# Designing a minibinder against an Ig-like domain of MuSK

How can a helical binder grip a beta sheet whose exposed hydrophobic side chains are scattered among threonines, lysines and polar loops? That is the problem posed by this site on an Ig-like domain of rat muscle, skeletal receptor tyrosine protein kinase (MuSK). Every structure and outcome here is computed, with nothing measured in a laboratory.

Target sequence: ARILRAPESHNVTFGSFVTLRCTAIGMPVPTISWIENGNAVSSGSIQENVKDRVIDSRLQLFITKPGLYTCIATNKHGEKFSTAKAAATVS

Starting binder, 65 residues: SQEFINRIMDVMERALERLERKGKLTRKTAVRVGSRIIRRGMEEGTVEAAEEAAEEAVEEAEAEN

Predicted structure:
């Protein structure tokens, strides 16, 4: 699994609505998991789209405090993994 | 700082690579081990805490079947 697009860091005001995006490719298509400040993110905040061997995952958030967001792409057969990170800061 | 966060991420990546090499890397173990490492490093504010968490979490994952 290889990340094609890593999420971007944001500096936003309190309560801003932000969408973090992570795109990965693999054979078979990878799965994407999100970690927020060391906690797994529930699927309810995540929108995914799969086309060919690419998965596009979007994490939708209201930013009320600084946070570190990690995207982990894993292949279903354990072939490889890739990680990427983004920070959300509040000014 | 970005340097501190990058070092935490390096610790996590190395831990996941160890699990991959031993055939223990799954979506669940990647998330569990990764989140524990990040949480411990951020809570304590040190790379050493992340490294300790990585050793503990990898040992636990390696002991599972």
């Amino acid at each position: 699994a290889r990340i094609l697009r890593a999420p971007e860091s944001h500096n936003v005001t309190f309560g801003s609505f932000v969408t973090l995006r992570c795109t990965a490719i693999g054979m078979p298509v990878p799965t994407i998991s999100w970690i927020e400040n060391g906690n797994a993110v529930s699927s309810g905040s995540i929108q995914e789209n799969v086309k060919d061997r690419v998965i596009d995952s979007r994490l939708q958030l209201f930013i009320t405090k600084p946070g570190l967001y990690t995207c982990i792409a894993t292949n279903k057969h354990g072939e490889k993994f890739s990680t990427a990170k983004a920070a959300a800061t509040v000014s | 700082s970005q340097e501190f966060i990058n070092r935490i991420m390096d610790v996590m990546e190395r831990a996941l690579e160890r699990l991959e090499r031993k055939g223990k890397l799954t979506r669940k173990t990647a998330v569990r081990v990764g989140s524990r490492i990040i949480r411990r490093g951020m809570e304590e504010g040190t790379v050493e805490a992340a490294e300790e968490a990585a050793e503990e979490a990898v040992e636990e994952a390696e002991a599972e079947n």

At the start, the binder's first helix runs across target Leu68, Thr70, Lys80, Phe81, Thr83 and Lys85. Its second helix lies over target Ser33, Ile35, Asn37 and Gly38. Each variant mutates the best binder so far, called the template, and is compared with it.

## Variant 1

Q: Gain, loss or no change from p.Leu16Phe, p.Glu20Asn, p.Arg27Tyr and p.Val31Phe?

A: A large predicted loss. In the template, Leu16 and Glu20 rest against target Phe81, while binder Glu20 and Arg27 hydrogen-bond to the target's Lys80 backbone and Ser33, respectively. The variant cannot be placed reliably. Its three new rings may crowd the interface, but no single mutation can be blamed.

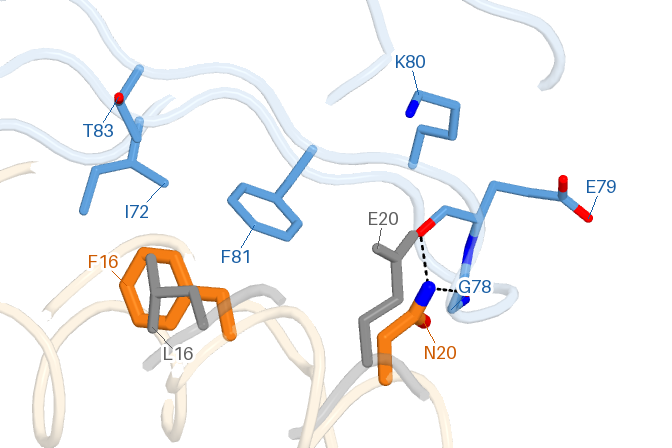
Binder p.Glu20Asn and p.Leu16Phe near target Lys80 and Phe81, with old side chains gray, new ones orange and target residues blue. Here and below, any dashes link polar atoms that lie close in one sampled model; only those that persist from model to model count as bonds in the text.

## Variant 2

Q: Do p.Ile5Asp, p.Glu20Tyr, p.Leu25Ile and p.Val31Lys leave predicted affinity intact?

A: No, predicted affinity drops sharply, and the binding geometry becomes uncertain. The template's Ile5 covers target Leu68 and Lys85, and its Leu25 meets target Phe81. Charges at binder positions 5 and 31 could be costly to bury near target Leu68 and Ile35.

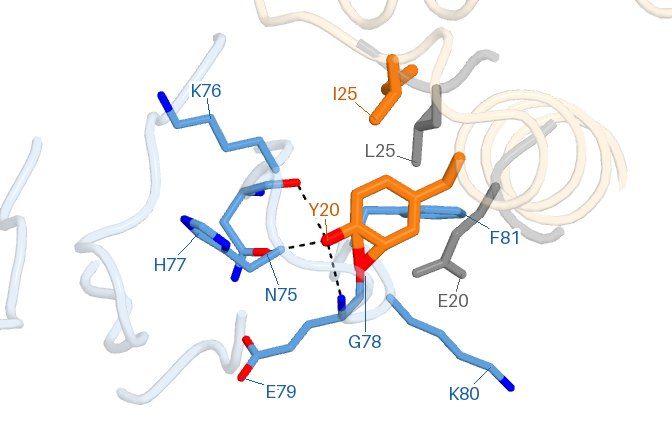
Binder p.Glu20Tyr and p.Leu25Ile near target Glu79, Lys80 and Phe81.

## Variant 3

Q: Can I order p.Arg27Val without worrying about losing binding?

A: Yes, going by the prediction, binding should improve. Binder Arg27, early in the second helix, gives up a hydrogen bond to target Ser33, and valine settles against target Thr31. Binder Met12 also reaches target Thr70. A compact side chain beside threonine's methyl group may be worth more than an exposed bond from a flexible arginine. This becomes the template.

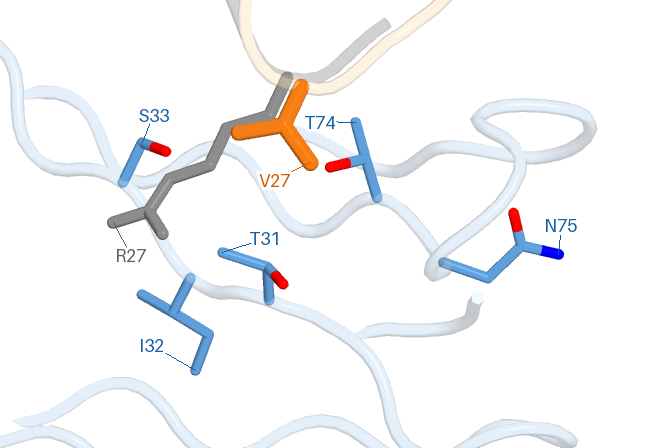
Binder p.Arg27Val near target Thr31, Ser33 and Thr74.

## Variant 4

Q: In the computational model, do p.Leu16Met and p.Gly34Trp tighten or loosen the complex?

A: They loosen the modelled complex greatly, leaving no dependable arrangement. Binder Gly34 only grazes target Ile35, but that need not mean there is room for tryptophan. A clash is plausible, though replacing binder Leu16 against target Phe81 may also contribute.

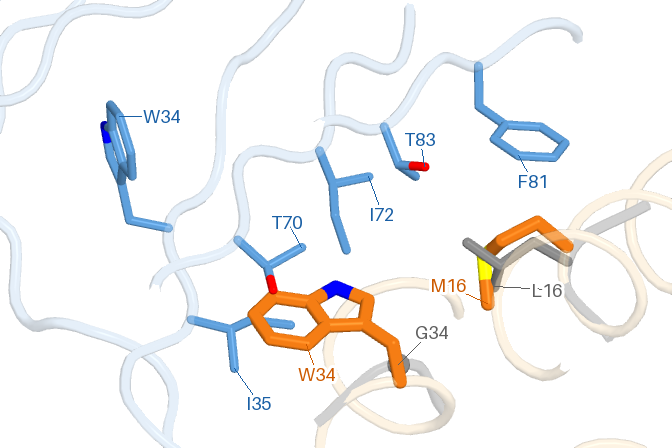
Binder p.Gly34Trp and p.Leu16Met, laid onto the template's pose, near target Ile35 and Phe81.

## Variant 5

Q: Gain, loss or no change from p.Ser35Ala?

A: Essentially no predicted change. Alanine in the second helix touches target Ile35 and Gly38 just as serine does, suggesting that the hydroxyl adds little. Binder Met12 loses its contact with target Thr70 at no evident cost. The template keeps serine.

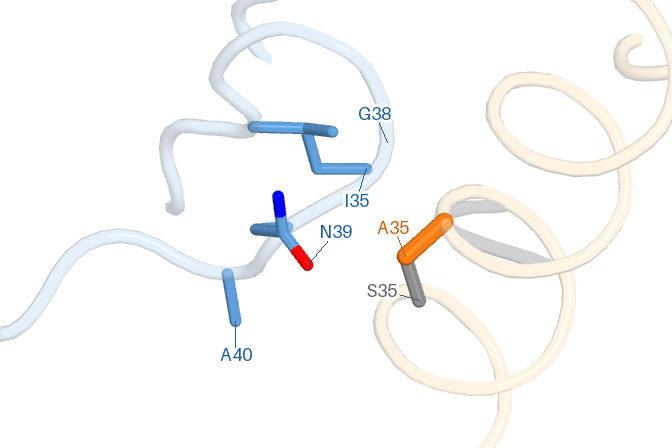
Binder p.Ser35Ala near target Ile35 and Gly38.

## Variant 6

Q: Do p.Glu20Met and p.Ser35Ala leave predicted affinity intact?

A: Predicted affinity actually increases. Binder Met20 lies along target Glu79, Lys80 and Phe81, as the template's glutamate does, and binder Val31 gains contact with target Ala40. Since p.Ser35Ala alone is neutral, methionine probably supplies the benefit: it removes a negative charge near target Glu79 and offers the aromatic ring a nonpolar partner. Both mutations enter the template.

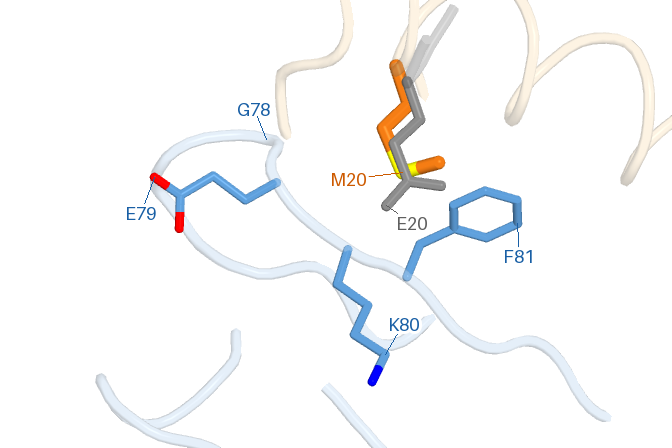
Binder p.Glu20Met near target Glu79, Lys80 and Phe81.

## Variant 7

Q: Can I order p.Ile5Trp without worrying about losing binding?

A: Yes, predicted binding holds about steady. Tryptophan, early in the first helix, keeps isoleucine's contact with target Leu68 but not with Lys85. Binder Ile38 also parts from target Thr70, and binder Met42 from target Leu68. The larger ring may just offset the packing it disturbs. The template retains Ile5.

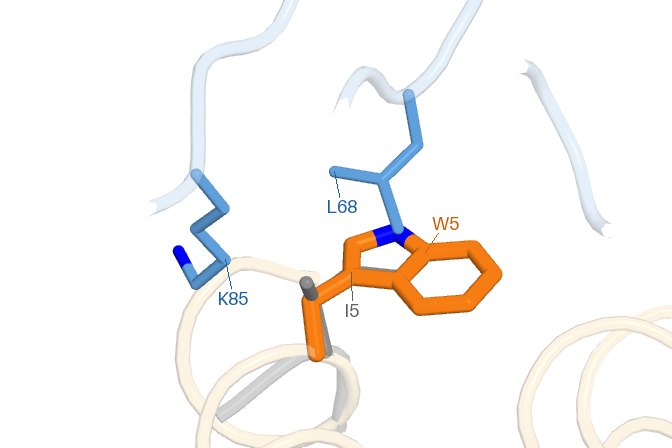
Binder p.Ile5Trp near target Leu68 and Lys85.

## Variant 8

Q: In the model, do p.Asn6Arg, p.Met20Asn, p.Gly34Val and p.Ile38Phe tighten or loosen the complex?

A: They loosen it severely, and the model finds no convincing placement. Arginine puts a positive charge where binder Asn6 hydrogen-bonds to target Lys85, and binder position 20 loses its nonpolar reach. Added bulk at binder positions 34 and 38 may also crowd target Ile35. Any of these could be responsible.

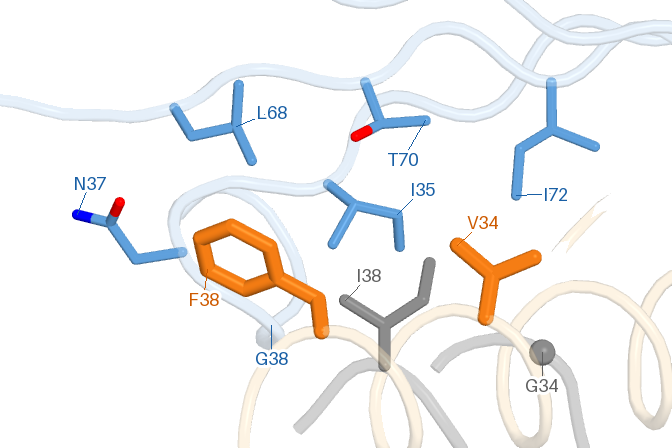
Binder p.Ile38Phe and p.Gly34Val near target Ile35, Gly38 and Thr70.

## Variant 9

Q: Gain, loss or no change from p.Phe4Leu, p.Glu17Arg, p.Thr26Ser and p.Thr29Val?

A: A predicted gain. Binder Arg17 meets target Phe81, as glutamate does, and might add a cation–π interaction. Ser26 in the binder's loop brushes target Thr74, which binder Val27 now contacts too. Binder positions 4 and 29 make no lasting target contact before or after. The credit cannot be divided, and all four mutations join the template.

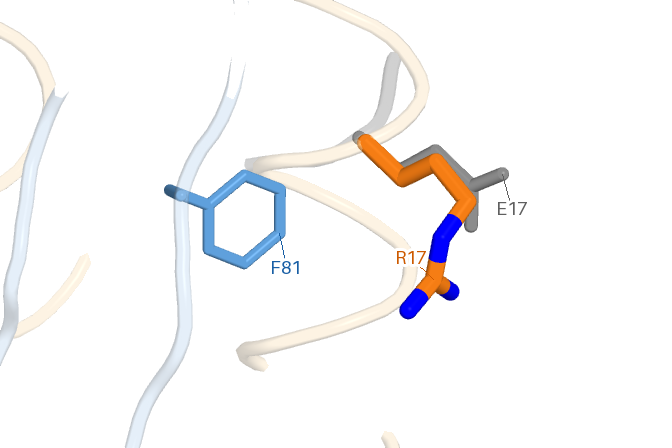
Binder p.Glu17Arg beside target Phe81.

## Variant 10

Q: Do p.Asn6Trp, p.Met9Tyr, p.Arg17Tyr and p.Met42Asn leave predicted affinity intact?

A: No, computed affinity falls steeply. Binder Tyr9 adds hydrogen bonds to target Thr83 and the backbone of Thr83 and Ala84, while binder Tyr17 stays against target Phe81. However, binder position 9 leaves target Thr70, Trp6 lacks asparagine's bond to target Lys85, and Asn42 abandons methionine's contacts with target Asn37 and Leu68. The new bonds apparently cannot repay what is lost.

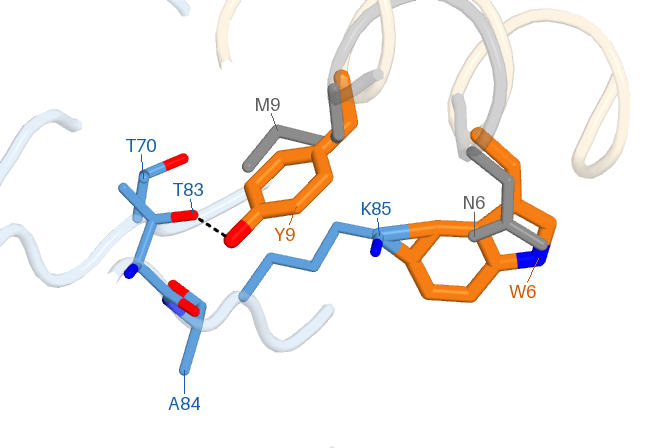
Binder p.Met9Tyr and p.Asn6Trp near target Thr83, Ala84 and Lys85.

## Variant 11

Q: Can I order p.Met20Ser with p.Leu25Trp without worrying about losing binding?

A: No, binding is expected to drop heavily, and the variant has no trustworthy docked position. The template's Met20 and Leu25 both touch target Phe81. Serine is probably too short to replace methionine, while tryptophan may not fit where leucine meets target Gly78.

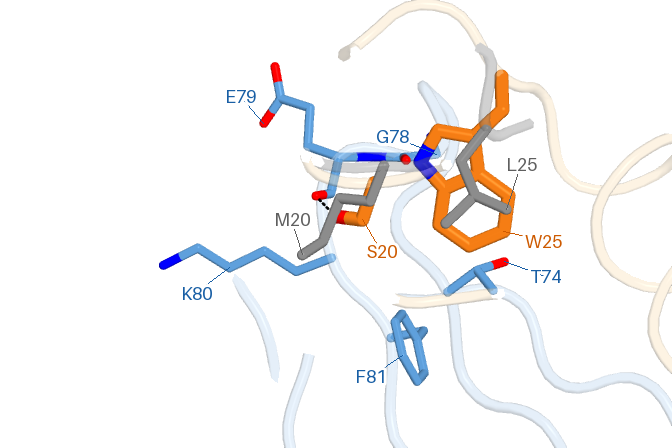
Binder p.Met20Ser and p.Leu25Trp near target Gly78 and Phe81.

## Variant 12

Q: In the model, does p.Arg39Asn tighten or loosen the complex?

A: It loosens the modelled complex greatly. Arg39, in the binder's second helix, hydrogen-bonds to the backbone of target Gly38. Asparagine still touches that loop residue but makes no such bond, probably because it lacks the reach. As this is the only mutation, it points directly to the arginine's value.

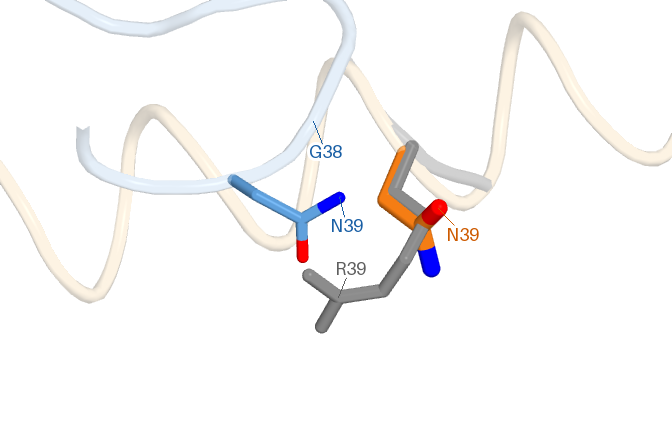
Binder p.Arg39Asn near target Gly38 and Asn39.

## Variant 13

Q: Gain, loss or no change from p.Met12Arg, p.Glu13Leu, p.Leu25Asn and p.Ile38Met?

A: A large predicted loss, with no well-defined complex. The template's Met12 rests on target Thr83, and its Glu13 hydrogen-bonds to the same residue, which a leucine side chain cannot do. Binder Asn25 would also offer target Phe81 less nonpolar surface, and Met38 changes the shape facing target Ile35. These possible causes cannot be separated.

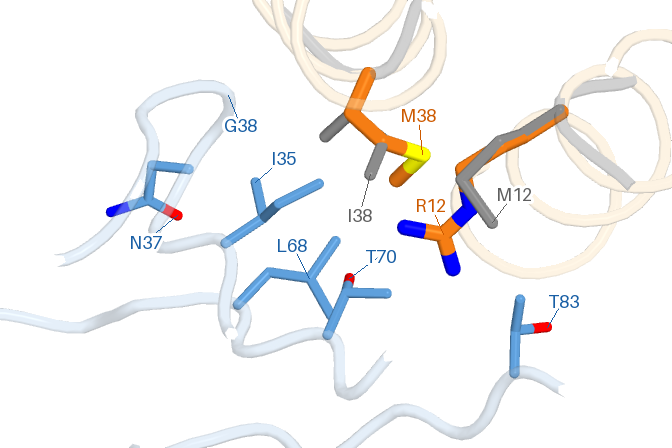
Binder p.Ile38Met and p.Met12Arg, laid onto the template's pose, near target Ile35, Thr70 and Thr83.

## Variant 14

Q: Does p.Arg17Ile leave predicted affinity intact?

A: No, predicted affinity drops a long way. Isoleucine still touches target Phe81, but binder Met20 loses target Lys80 and binder Met42 loses target Asn37. A side chain that branches close to the backbone may meet the ring differently and shift the whole binder.

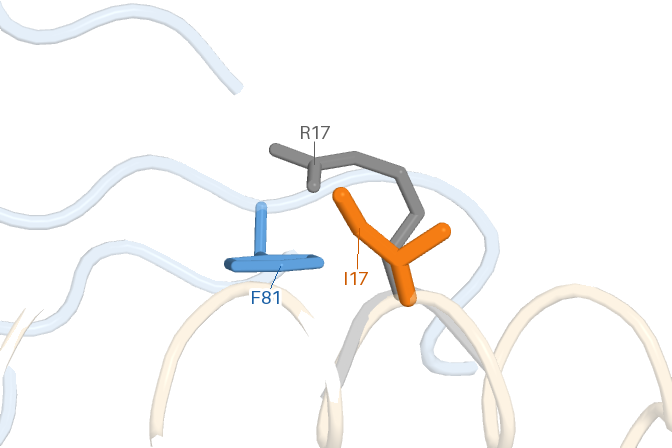
Binder p.Arg17Ile beside target Phe81.

## Variant 15

Q: Can I order p.Glu13Lys, p.Leu25Phe, p.Ala35Leu and p.Met42Arg without worrying about losing binding?

A: No, predicted binding is far weaker, and the binder's placement is unresolved. Leucine may be too large where binder Ala35 nestles against target Ile35 and Gly38. The set also reverses the charge facing target Thr83, enlarges the side chain by target Phe81 and puts a charge near target Leu68, so the cause is uncertain.

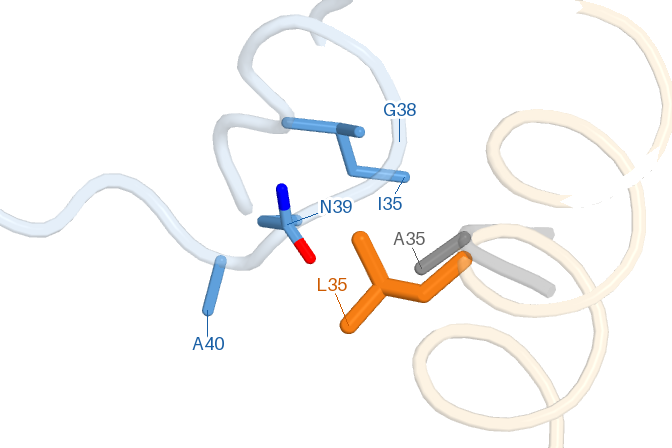
Binder p.Ala35Leu near target Ile35, Gly38 and Ala40.

## Variant 16

Q: In the model, does p.Arg17His tighten or loosen the complex?

A: Neither; the modelled complex is about as tight as before. Histidine preserves the contact with target Phe81. Like arginine, and unlike isoleucine, it ends in a flat polar group and does not branch next to the backbone, which may explain its tolerance. Arg17 stays in the template.

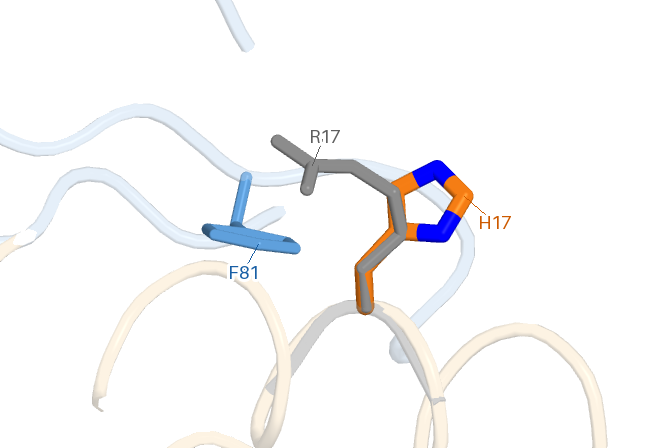
Binder p.Arg17His beside target Phe81.

## Variant 17

Q: Gain, loss or no change from p.Val31Asp and p.Arg39Gln?

A: A large predicted loss, without a credible bound structure. Glutamine may fall short of the target Gly38 backbone that arginine reaches. Aspartate adds a charge where binder Val31 lightly contacts target Ser33, Ile35 and Ala40, a partly nonpolar patch unlikely to welcome it.

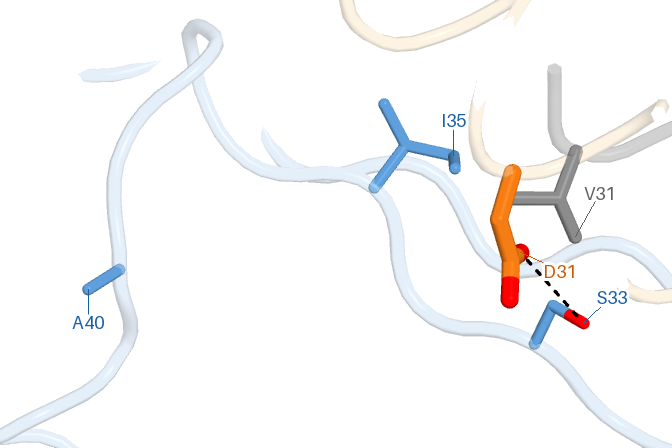
Binder p.Val31Asp near target Ser33, Ile35 and Ala40.

## Variant 18

Q: Do p.Ile38Val and p.Arg39Glu leave predicted affinity intact?

A: No, predicted affinity plunges, and no reliable binding mode emerges. Glutamate cannot donate arginine's hydrogen bond to target Gly38. Valine also trims the side chain covering target Ile35, Gly38 and Thr70, though its own cost is unknown because losing binder Arg39 could be enough.

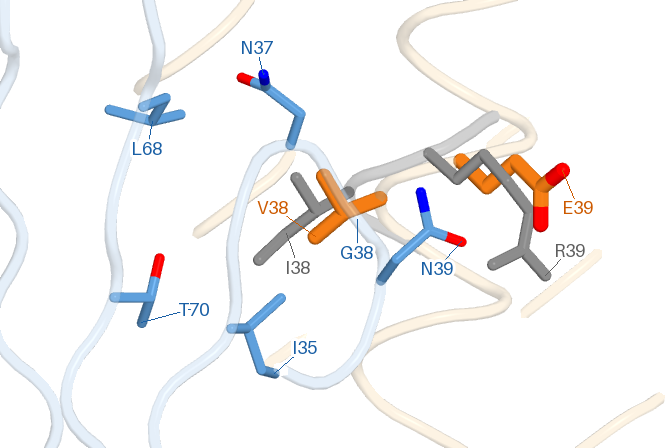
Binder p.Ile38Val and p.Arg39Glu near target Ile35, Gly38 and Thr70.

## Variant 19

Q: Can I order p.Gly34Glu without worrying about losing binding?

A: No, binding is predicted to fall drastically, and the binder no longer docks convincingly. Its Gly34 skims target Ile35, so glutamate probably forces both bulk and charge against a hydrophobic surface. A lack of room would also fit the variants carrying tryptophan or valine here.

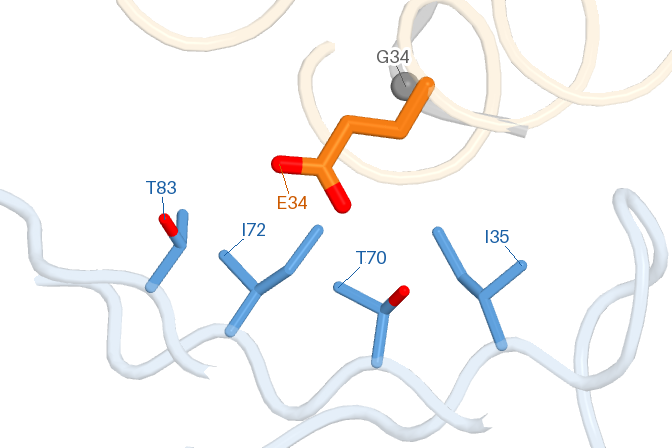
Binder p.Gly34Glu, laid onto the template's pose, near target Ile35, Thr70 and Ile72.

## The resulting design

Variant 9 is the best overall, with a confidently modelled interface and far better predicted binding than the start. It carries p.Phe4Leu, p.Glu17Arg, p.Glu20Met, p.Thr26Ser, p.Arg27Val, p.Thr29Val and p.Ser35Ala.

Final sequence: SQELINRIMDVMERALRRLMRKGKLSVKVAVRVGARIIRRGMEEGTVEAAEEAAEEAVEEAEAEN

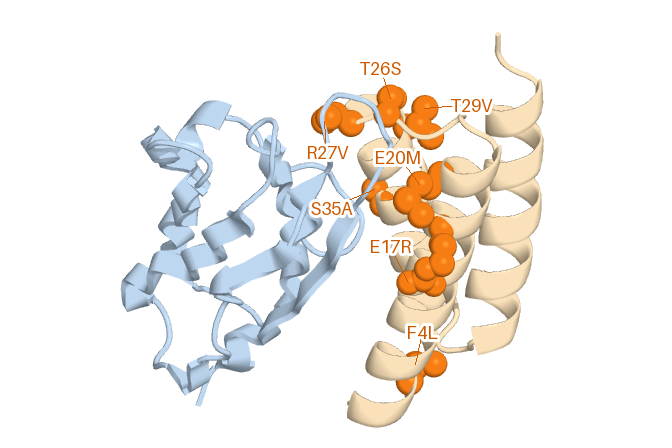
The whole final complex, with the target pale blue, the binder pale orange and side chains that differ from the start as orange spheres.

## What this target wants from a binder

The predictions favor surrounding target Phe81 with binder Leu16, Met20 and Leu25, plus arginine or histidine at position 17. Further along the sheet, the favored design sets Ile5, Met9, Met12 and Met42 against target Leu68, Thr70, Thr83 and Lys85, with hydrogen bonds from binder Asn6 to target Lys85 and from binder Glu13 to target Thr83. Binder position 5 tolerates tryptophan, but most of these positions change only in groups, so their individual needs are less certain.

On the binder's second helix, the predictions favor a compact valine at 27 beside target Thr31, glycine at 34, and a small alanine or serine at 35. Hydrophobic Ile38 is retained over target Ile35, and the long Arg39 reaches the backbone of target Gly38.

The clearest things to avoid in the binder are isoleucine at 17, glutamate at 34 and a shorter replacement for Arg39. With less certainty, the predictions also disfavor bulk at 34 or 35, charge at 31, and short polar side chains at 20, 25 or 42.